Student: The target is ORF from Emericella nidulans: MQGSEHQLTINSMHDLASTYTEVGRLTEAEELGLQVVEISKRVLGPEHSDTLGSIALLSSIYKKLGNLNKAEEFGGAVVEASNRVLGPEHPETLIRMQNLAWSYGSAKQKNSNGSWWETAIRTS

The starting minibinder is: MSRLARRLVDAMLNPPSTAPPEAARRFFRRLLRAALRHGVDRRELEAGLREVAEHHDDDGLLDILDDV

Tutor: Every structure and binding effect we discuss is a computer prediction, not a measurement.

Student: Is the A11M/A23L candidate predicted to bind more or less avidly than the starting design?

Tutor: Less avidly. Neither design settles into a reliable position on the target, so contacts cannot explain why these larger hydrophobic side chains, one in each binder helix, do worse. The start remains our baseline.

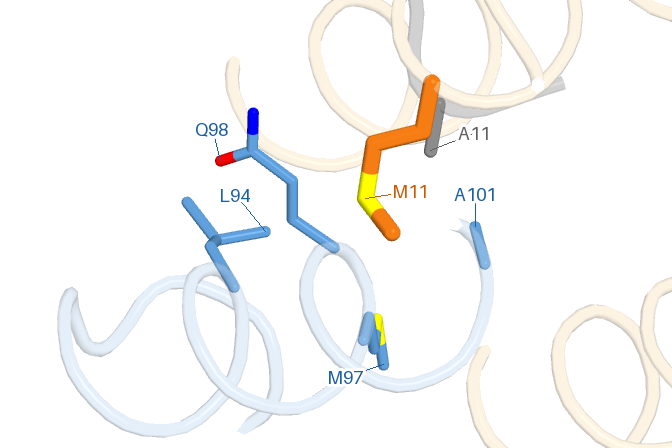
A11M near target Leu94, Met97, Gln98 and Ala101, with the old binder overlaid on the new pose, the old side chain gray, the new orange and target residues blue. The close-ups each come from a single predicted structure, whose polar contacts are dashed; the text goes by what most predictions agree on, which may be fewer bonds.

Student: Would T18I/A34V be expected to raise or lower binding?

Tutor: Lower it, most likely. Loop position 18 and position 34 in the second helix both become more hydrophobic, but the binder's placement stays uncertain, leaving no contacts to interpret.

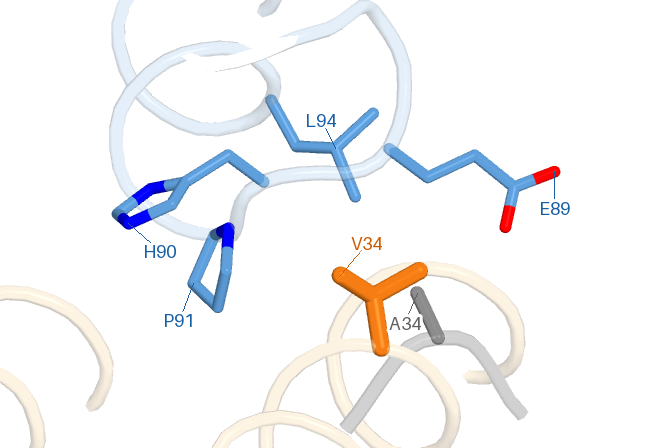
A34V beside target Glu89, His90, Pro91 and Leu94.

Student: Could P15Q/A23E weaken the interaction?

Tutor: Unlikely; it should strengthen it, and a credible pose now appears. Gln15 in the loop grazes target Trp102, while Glu23 in the second helix lies against target Trp117 and Glu118, despite sharing the latter's charge. Removing proline may free the loop, but either replacement could be responsible. This becomes the baseline.

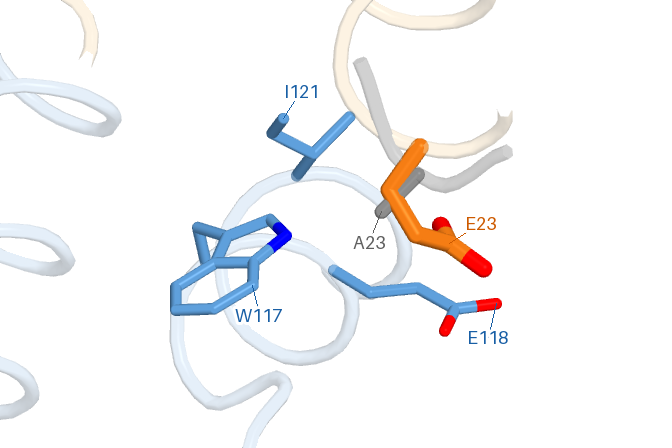
A23E with target Trp117, Glu118 and Ile121.

Student: Is it true that L4K/R26Y would leave binding unaffected?

Tutor: Yes, essentially unaffected in the prediction. Leu4 in the first helix rests on target Pro91 and Glu92, whereas Lys4 finds no lasting partner. Nor does Tyr26, but it removes an arginine close to target Arg122. Binder contacts with target Ile95 and Ile121 also disappear. Relief of repulsion may offset these losses. The baseline stays.

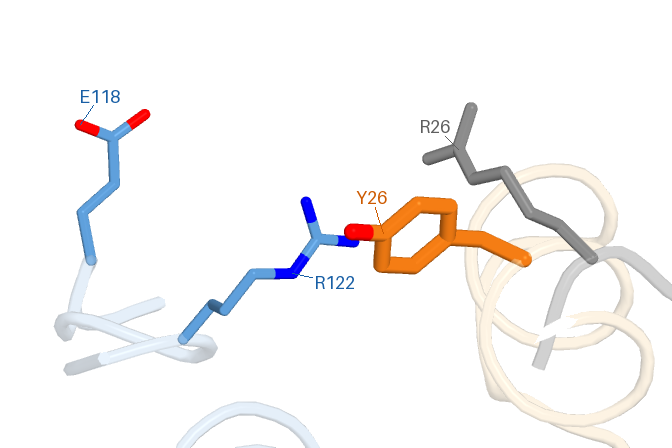
R26Y near target Glu118 and Arg122.

Student: Would L4I/R37V make the binder better?

Tutor: Probably not; it looks worse, and the pose becomes unreliable. Valine cannot form Arg37's salt bridge with target Glu89, and isoleucine may fit Pro91 less well than Leu4. Both also branch close to the backbone, which helices tend to dislike.

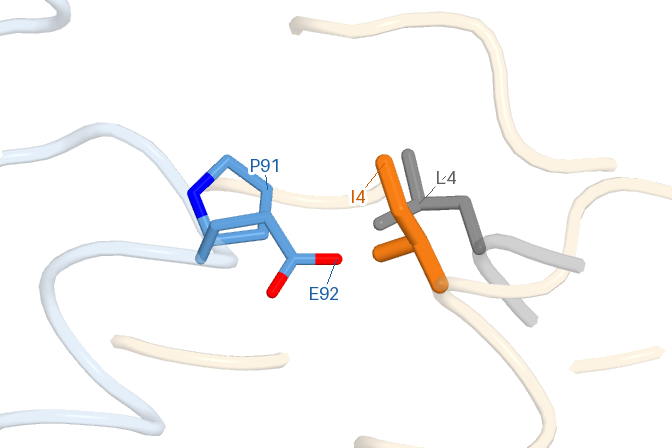
L4I beside target Pro91 and Glu92.

Student: True or false: Q15M/F27M is predicted to bind less tightly than the baseline.

Tutor: False; it should bind more tightly, and we carry it forward. Position 15 trades a glancing touch on target Trp102 for hydrophobic contact with Trp117. In the second helix, Phe27 meets target Leu94, Gln98 and Ile121, while Met27 keeps only Ile121. Glu23 leaves target Glu118, and Arg30 loses a hydrogen bond to Ile121's backbone. Better loop packing or less repulsion might outweigh the losses.

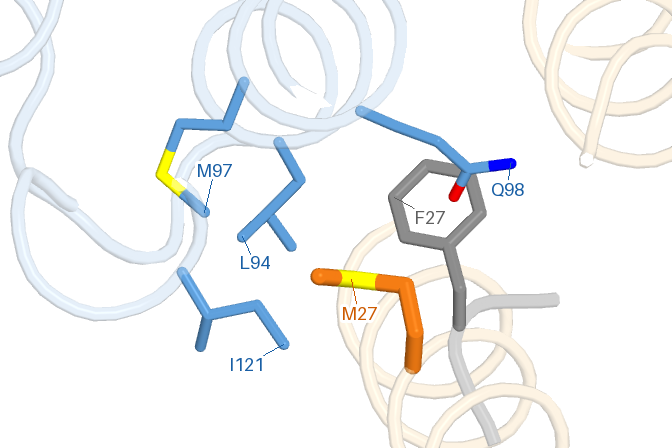
F27M among target Leu94, Met97, Gln98 and Ile121.

Student: Does M27L bind more or less avidly in the model?

Tutor: Less avidly. Leu27 touches target Trp102 in place of Ile121. Both side chains are hydrophobic, so shape probably matters: methionine's longer, unbranched chain may reach where leucine cannot. Met27 stays.

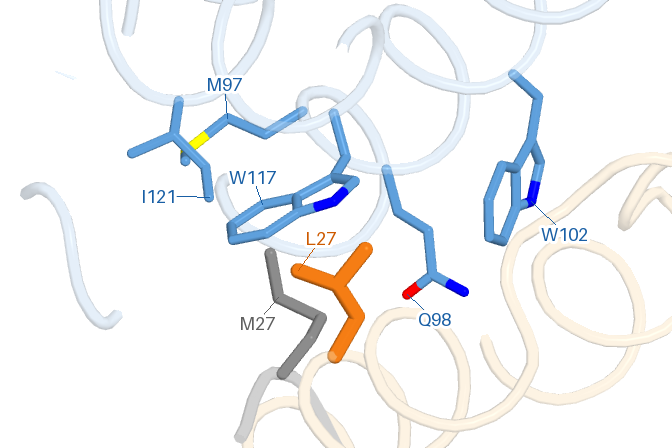
M27L with target Met97, Gln98, Trp102, Trp117 and Ile121.

Student: Should A11S raise or lower binding?

Tutor: Raise it, most likely. Ala11, in the first helix, offers only a backbone hydrogen bond to target Gln98. Ser11 hydrogen-bonds to Gln98 and Asn99 and has a backbone hydrogen bond with Trp102. A small hydroxyl seems to suit those neighboring amides, adding partners with little bulk. This single replacement gives us a new baseline.

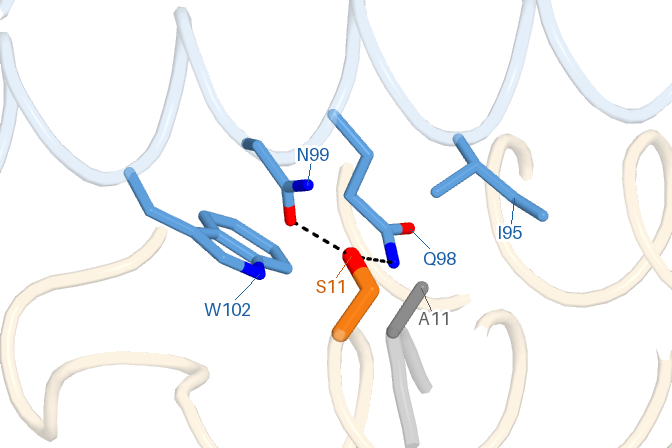
A11S with target Ile95, Gln98, Asn99 and Trp102.

Student: Could R7E/A34M weaken the interaction?

Tutor: Yes, it likely weakens it greatly. Arg7's salt bridge from the first helix to target Glu92 gives way to one between Glu7 and target Arg96, plus contact with Ile95. Met34 adds Leu94 to the Pro91 contact that alanine makes. However, binder Arg30 loses Glu89 and Leu94, and Phe28 loses Gln98. Methionine may crowd its neighbors, though the charge reversal could equally be at fault.

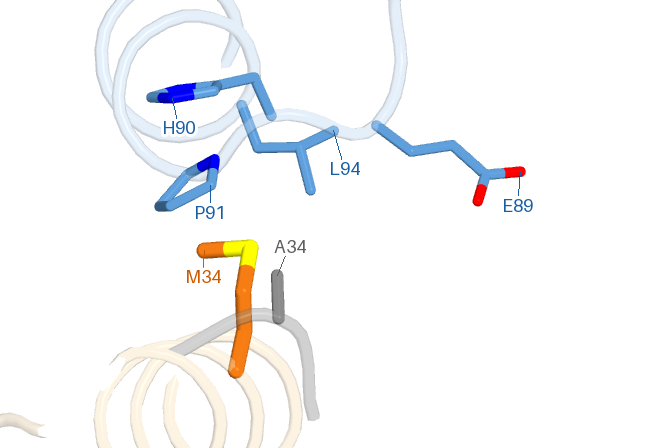
A34M against target Glu89, His90, Pro91 and Leu94.

Student: Would M12H/M15I/A35F/H38I leave binding unaffected?

Tutor: No, predicted binding drops sharply. His12 loses methionine's faint contact with target Gln98. Ile15 keeps Trp102, which Met15 touches in this baseline, and Ile38 keeps His90 and Pro91. Phe35 presses on Pro91, which alanine only brushes. The binder shifts: Leu4 and Leu8 lose their partners, and Arg7 nears target Arg96, although Asn14 gains a hydrogen bond to Asn99. Added bulk may pry the first helix away, but no replacement is isolated.

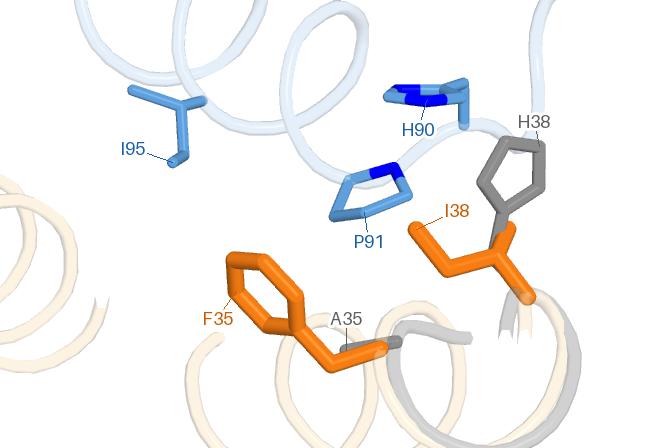
H38I and A35F near target His90, Pro91 and Ile95, with the old binder overlaid on the new pose.

Student: Would A19F/F28Y make the binder better?

Tutor: Probably not; it looks unchanged. In the loop, Ala19 touches only target Trp102, while Phe19 also reaches Ala101, Trp116 and Trp117. Tyr28 keeps phenylalanine's contacts with Gln98 and Trp102. Elsewhere, gains such as Arg37's salt bridge to target Glu89 come with losses such as Leu8's contact with Ile95, and they may cancel. We keep the baseline.

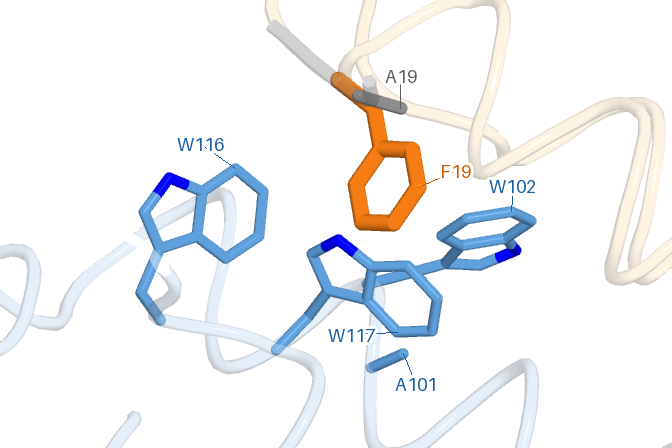
A19F with target Ala101, Trp102, Trp116 and Trp117.

Student: True or false: T18D is expected to bind less tightly.

Tutor: False; predicted binding is roughly equal. Thr18 leans on target Gln109, whereas Asp18 only skims Gly105, Ser106 and Trp116. This loop position seems to contribute little, and threonine stays.

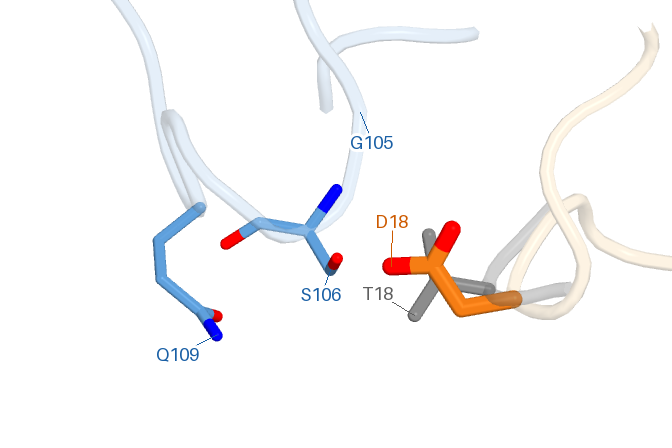
T18D near target Gly105, Ser106 and Gln109.

Student: Is L8E/L31M/A35G/R37F predicted to bind more or less avidly?

Tutor: Far less avidly, with no dependable pose. Leu8 and Leu31, from different helices, both cover target Ile95, and Leu31 also meets Leu94 and Gln98. Glutamate brings charge to that hydrophobic patch, methionine changes the fit, and glycine may loosen the second helix. Ala35 and Arg37 have only marginal contacts, so I suspect the leucines most.

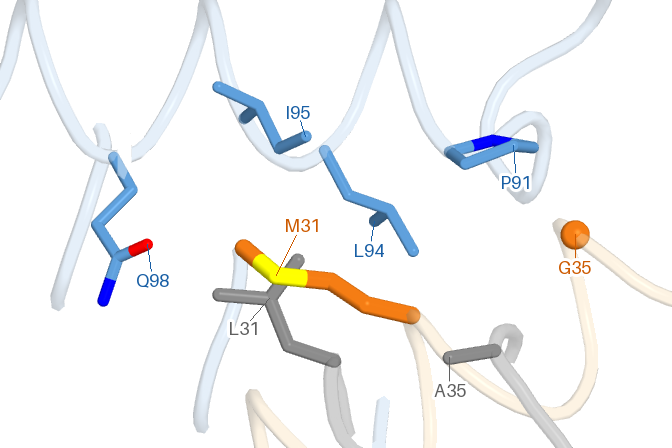
L31M and A35G with target Pro91, Leu94, Ile95 and Gln98.

Student: Would you expect M15I/E23A/L31G/A34F to raise or lower binding?

Tutor: Lower it, most likely by a lot, and again the placement is uncertain. In the baseline, Met15 and Glu23 touch target Trp102 and Trp117. Glycine removes Leu31's whole side chain from the hydrophobic patch, while phenylalanine may be too large where Ala34 meets Pro91. A cavity beside a bulge is plausible, but the replacements' effects cannot be separated.

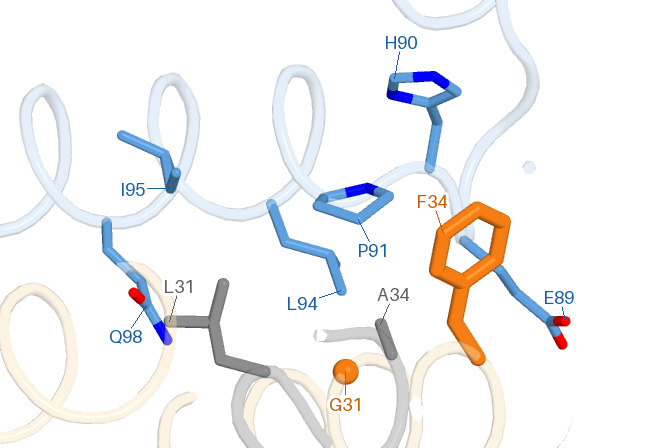
A34F and L31G with target Glu89, His90, Pro91, Leu94, Ile95 and Gln98.

Student: Could R3P/N14D/M15Q/A19F weaken the interaction?

Tutor: Unlikely; it should strengthen it, so all four are carried forward. Position 3 stays clear of the target, Asp14 grazes Trp102 as asparagine does, and Gln15 keeps methionine's contact with that ring. Phe19 covers target Ala101 as well as Trp102. Met27 gains Trp102 and Leu31 trades Gln98 for Pro91, while Thr18 and Glu23 lose their contacts with Gln109 and Trp117. Enclosing Trp102 may help, but A19F brings no gain when paired with F28Y, so it cannot take the credit alone.

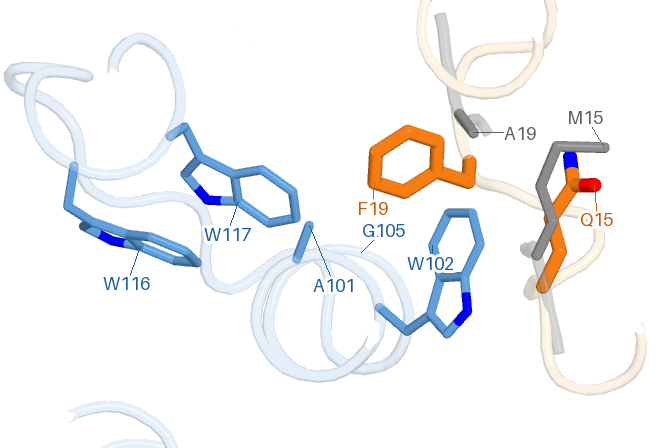
A19F and M15Q around target Ala101, Trp102, Gly105, Trp116 and Trp117.

Student: Is it true that D10R/L31A would leave binding unaffected?

Tutor: No, binding is predicted to fall steeply, and the pose is no longer trustworthy. Asp10 has no persistent target partner, while Leu31 nestles among target Pro91, Leu94 and Ile95. Alanine probably leaves that space unfilled, though reversing the charge at position 10 may also hurt.

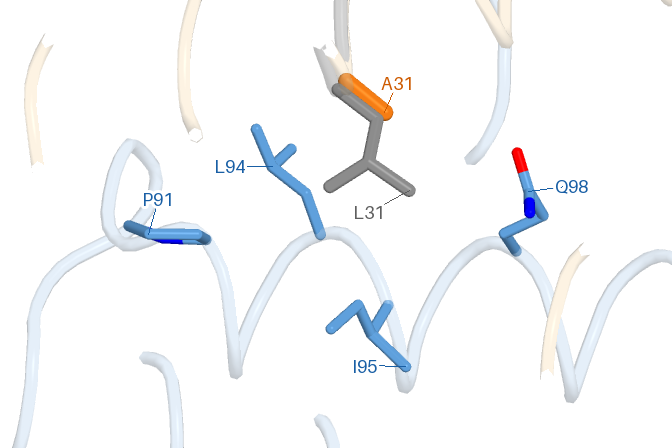
L31A near target Pro91, Leu94, Ile95 and Gln98, with the candidate overlaid on the earlier design's pose.

Student: Would M1P/T18D make the binder better?

Tutor: Probably not; it looks unchanged. Position 1 makes no lasting target contact either way. Thr18 just brushes target Gly105, while Asp18 hydrogen-bonds to Ser106, including through the backbone. Competition with water may make those bonds worth little. The baseline stands.

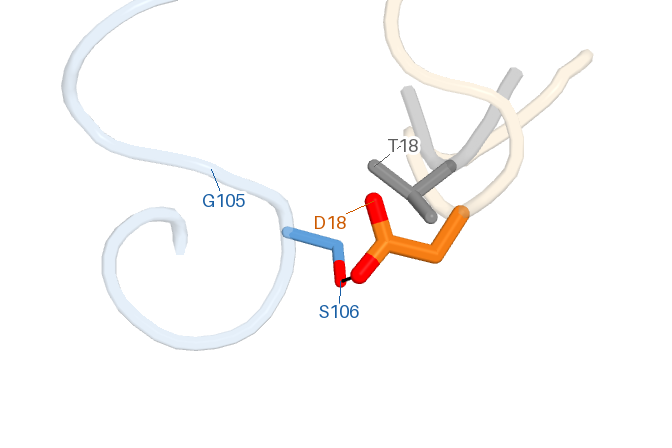
T18D beside target Gly105 and Ser106.

Student: Which design comes out best overall?

Tutor: The one carrying R3P/A11S/N14D/P15Q/A19F/A23E/F27M, predicted to bind far better than the start and with a confidently modelled interface: MSPLARRLVDSMLDQPSTFPPEEARRMFRRLLRAALRHGVDRRELEAGLREVAEHHDDDGLLDILDDV

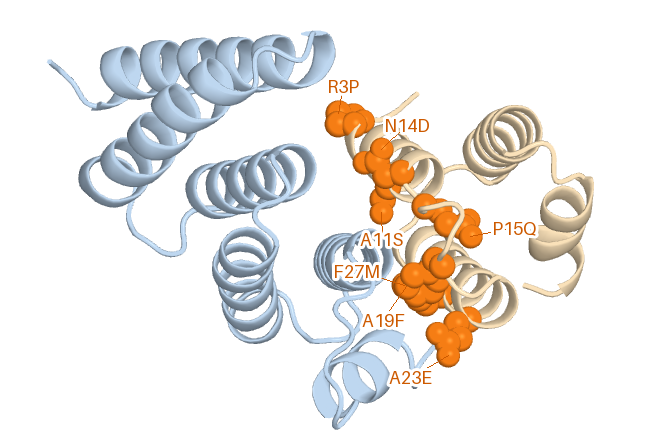
The whole final complex, with the target pale blue, the binder pale orange and side chains that differ from the start as orange spheres.

Student: What does this target want from a binder?

Tutor: The predictions favor hydrophobic cover for target Pro91, Leu94 and Ile95, supplied by binder Leu4, Leu8, Leu31 and a small Ala34, with His38 against His90 and Pro91. Around target Trp102 they favor close packing from Gln15, Pro16, Phe19, Met27 and Phe28.

The best-isolated preferences are serine over alanine at 11, hydrogen-bonding to target Gln98 and Asn99, and methionine over leucine at 27, reaching Ile121. Positive side chains complement the target's acids, with Arg7 pairing with Glu92 and Arg30 with Glu89, while position 18 accepts threonine or aspartate alike.

The predictions argue against replacing Leu31, enlarging Ala34 or putting negative charge at 7 or 8, though each of those warnings comes from candidates with several replacements.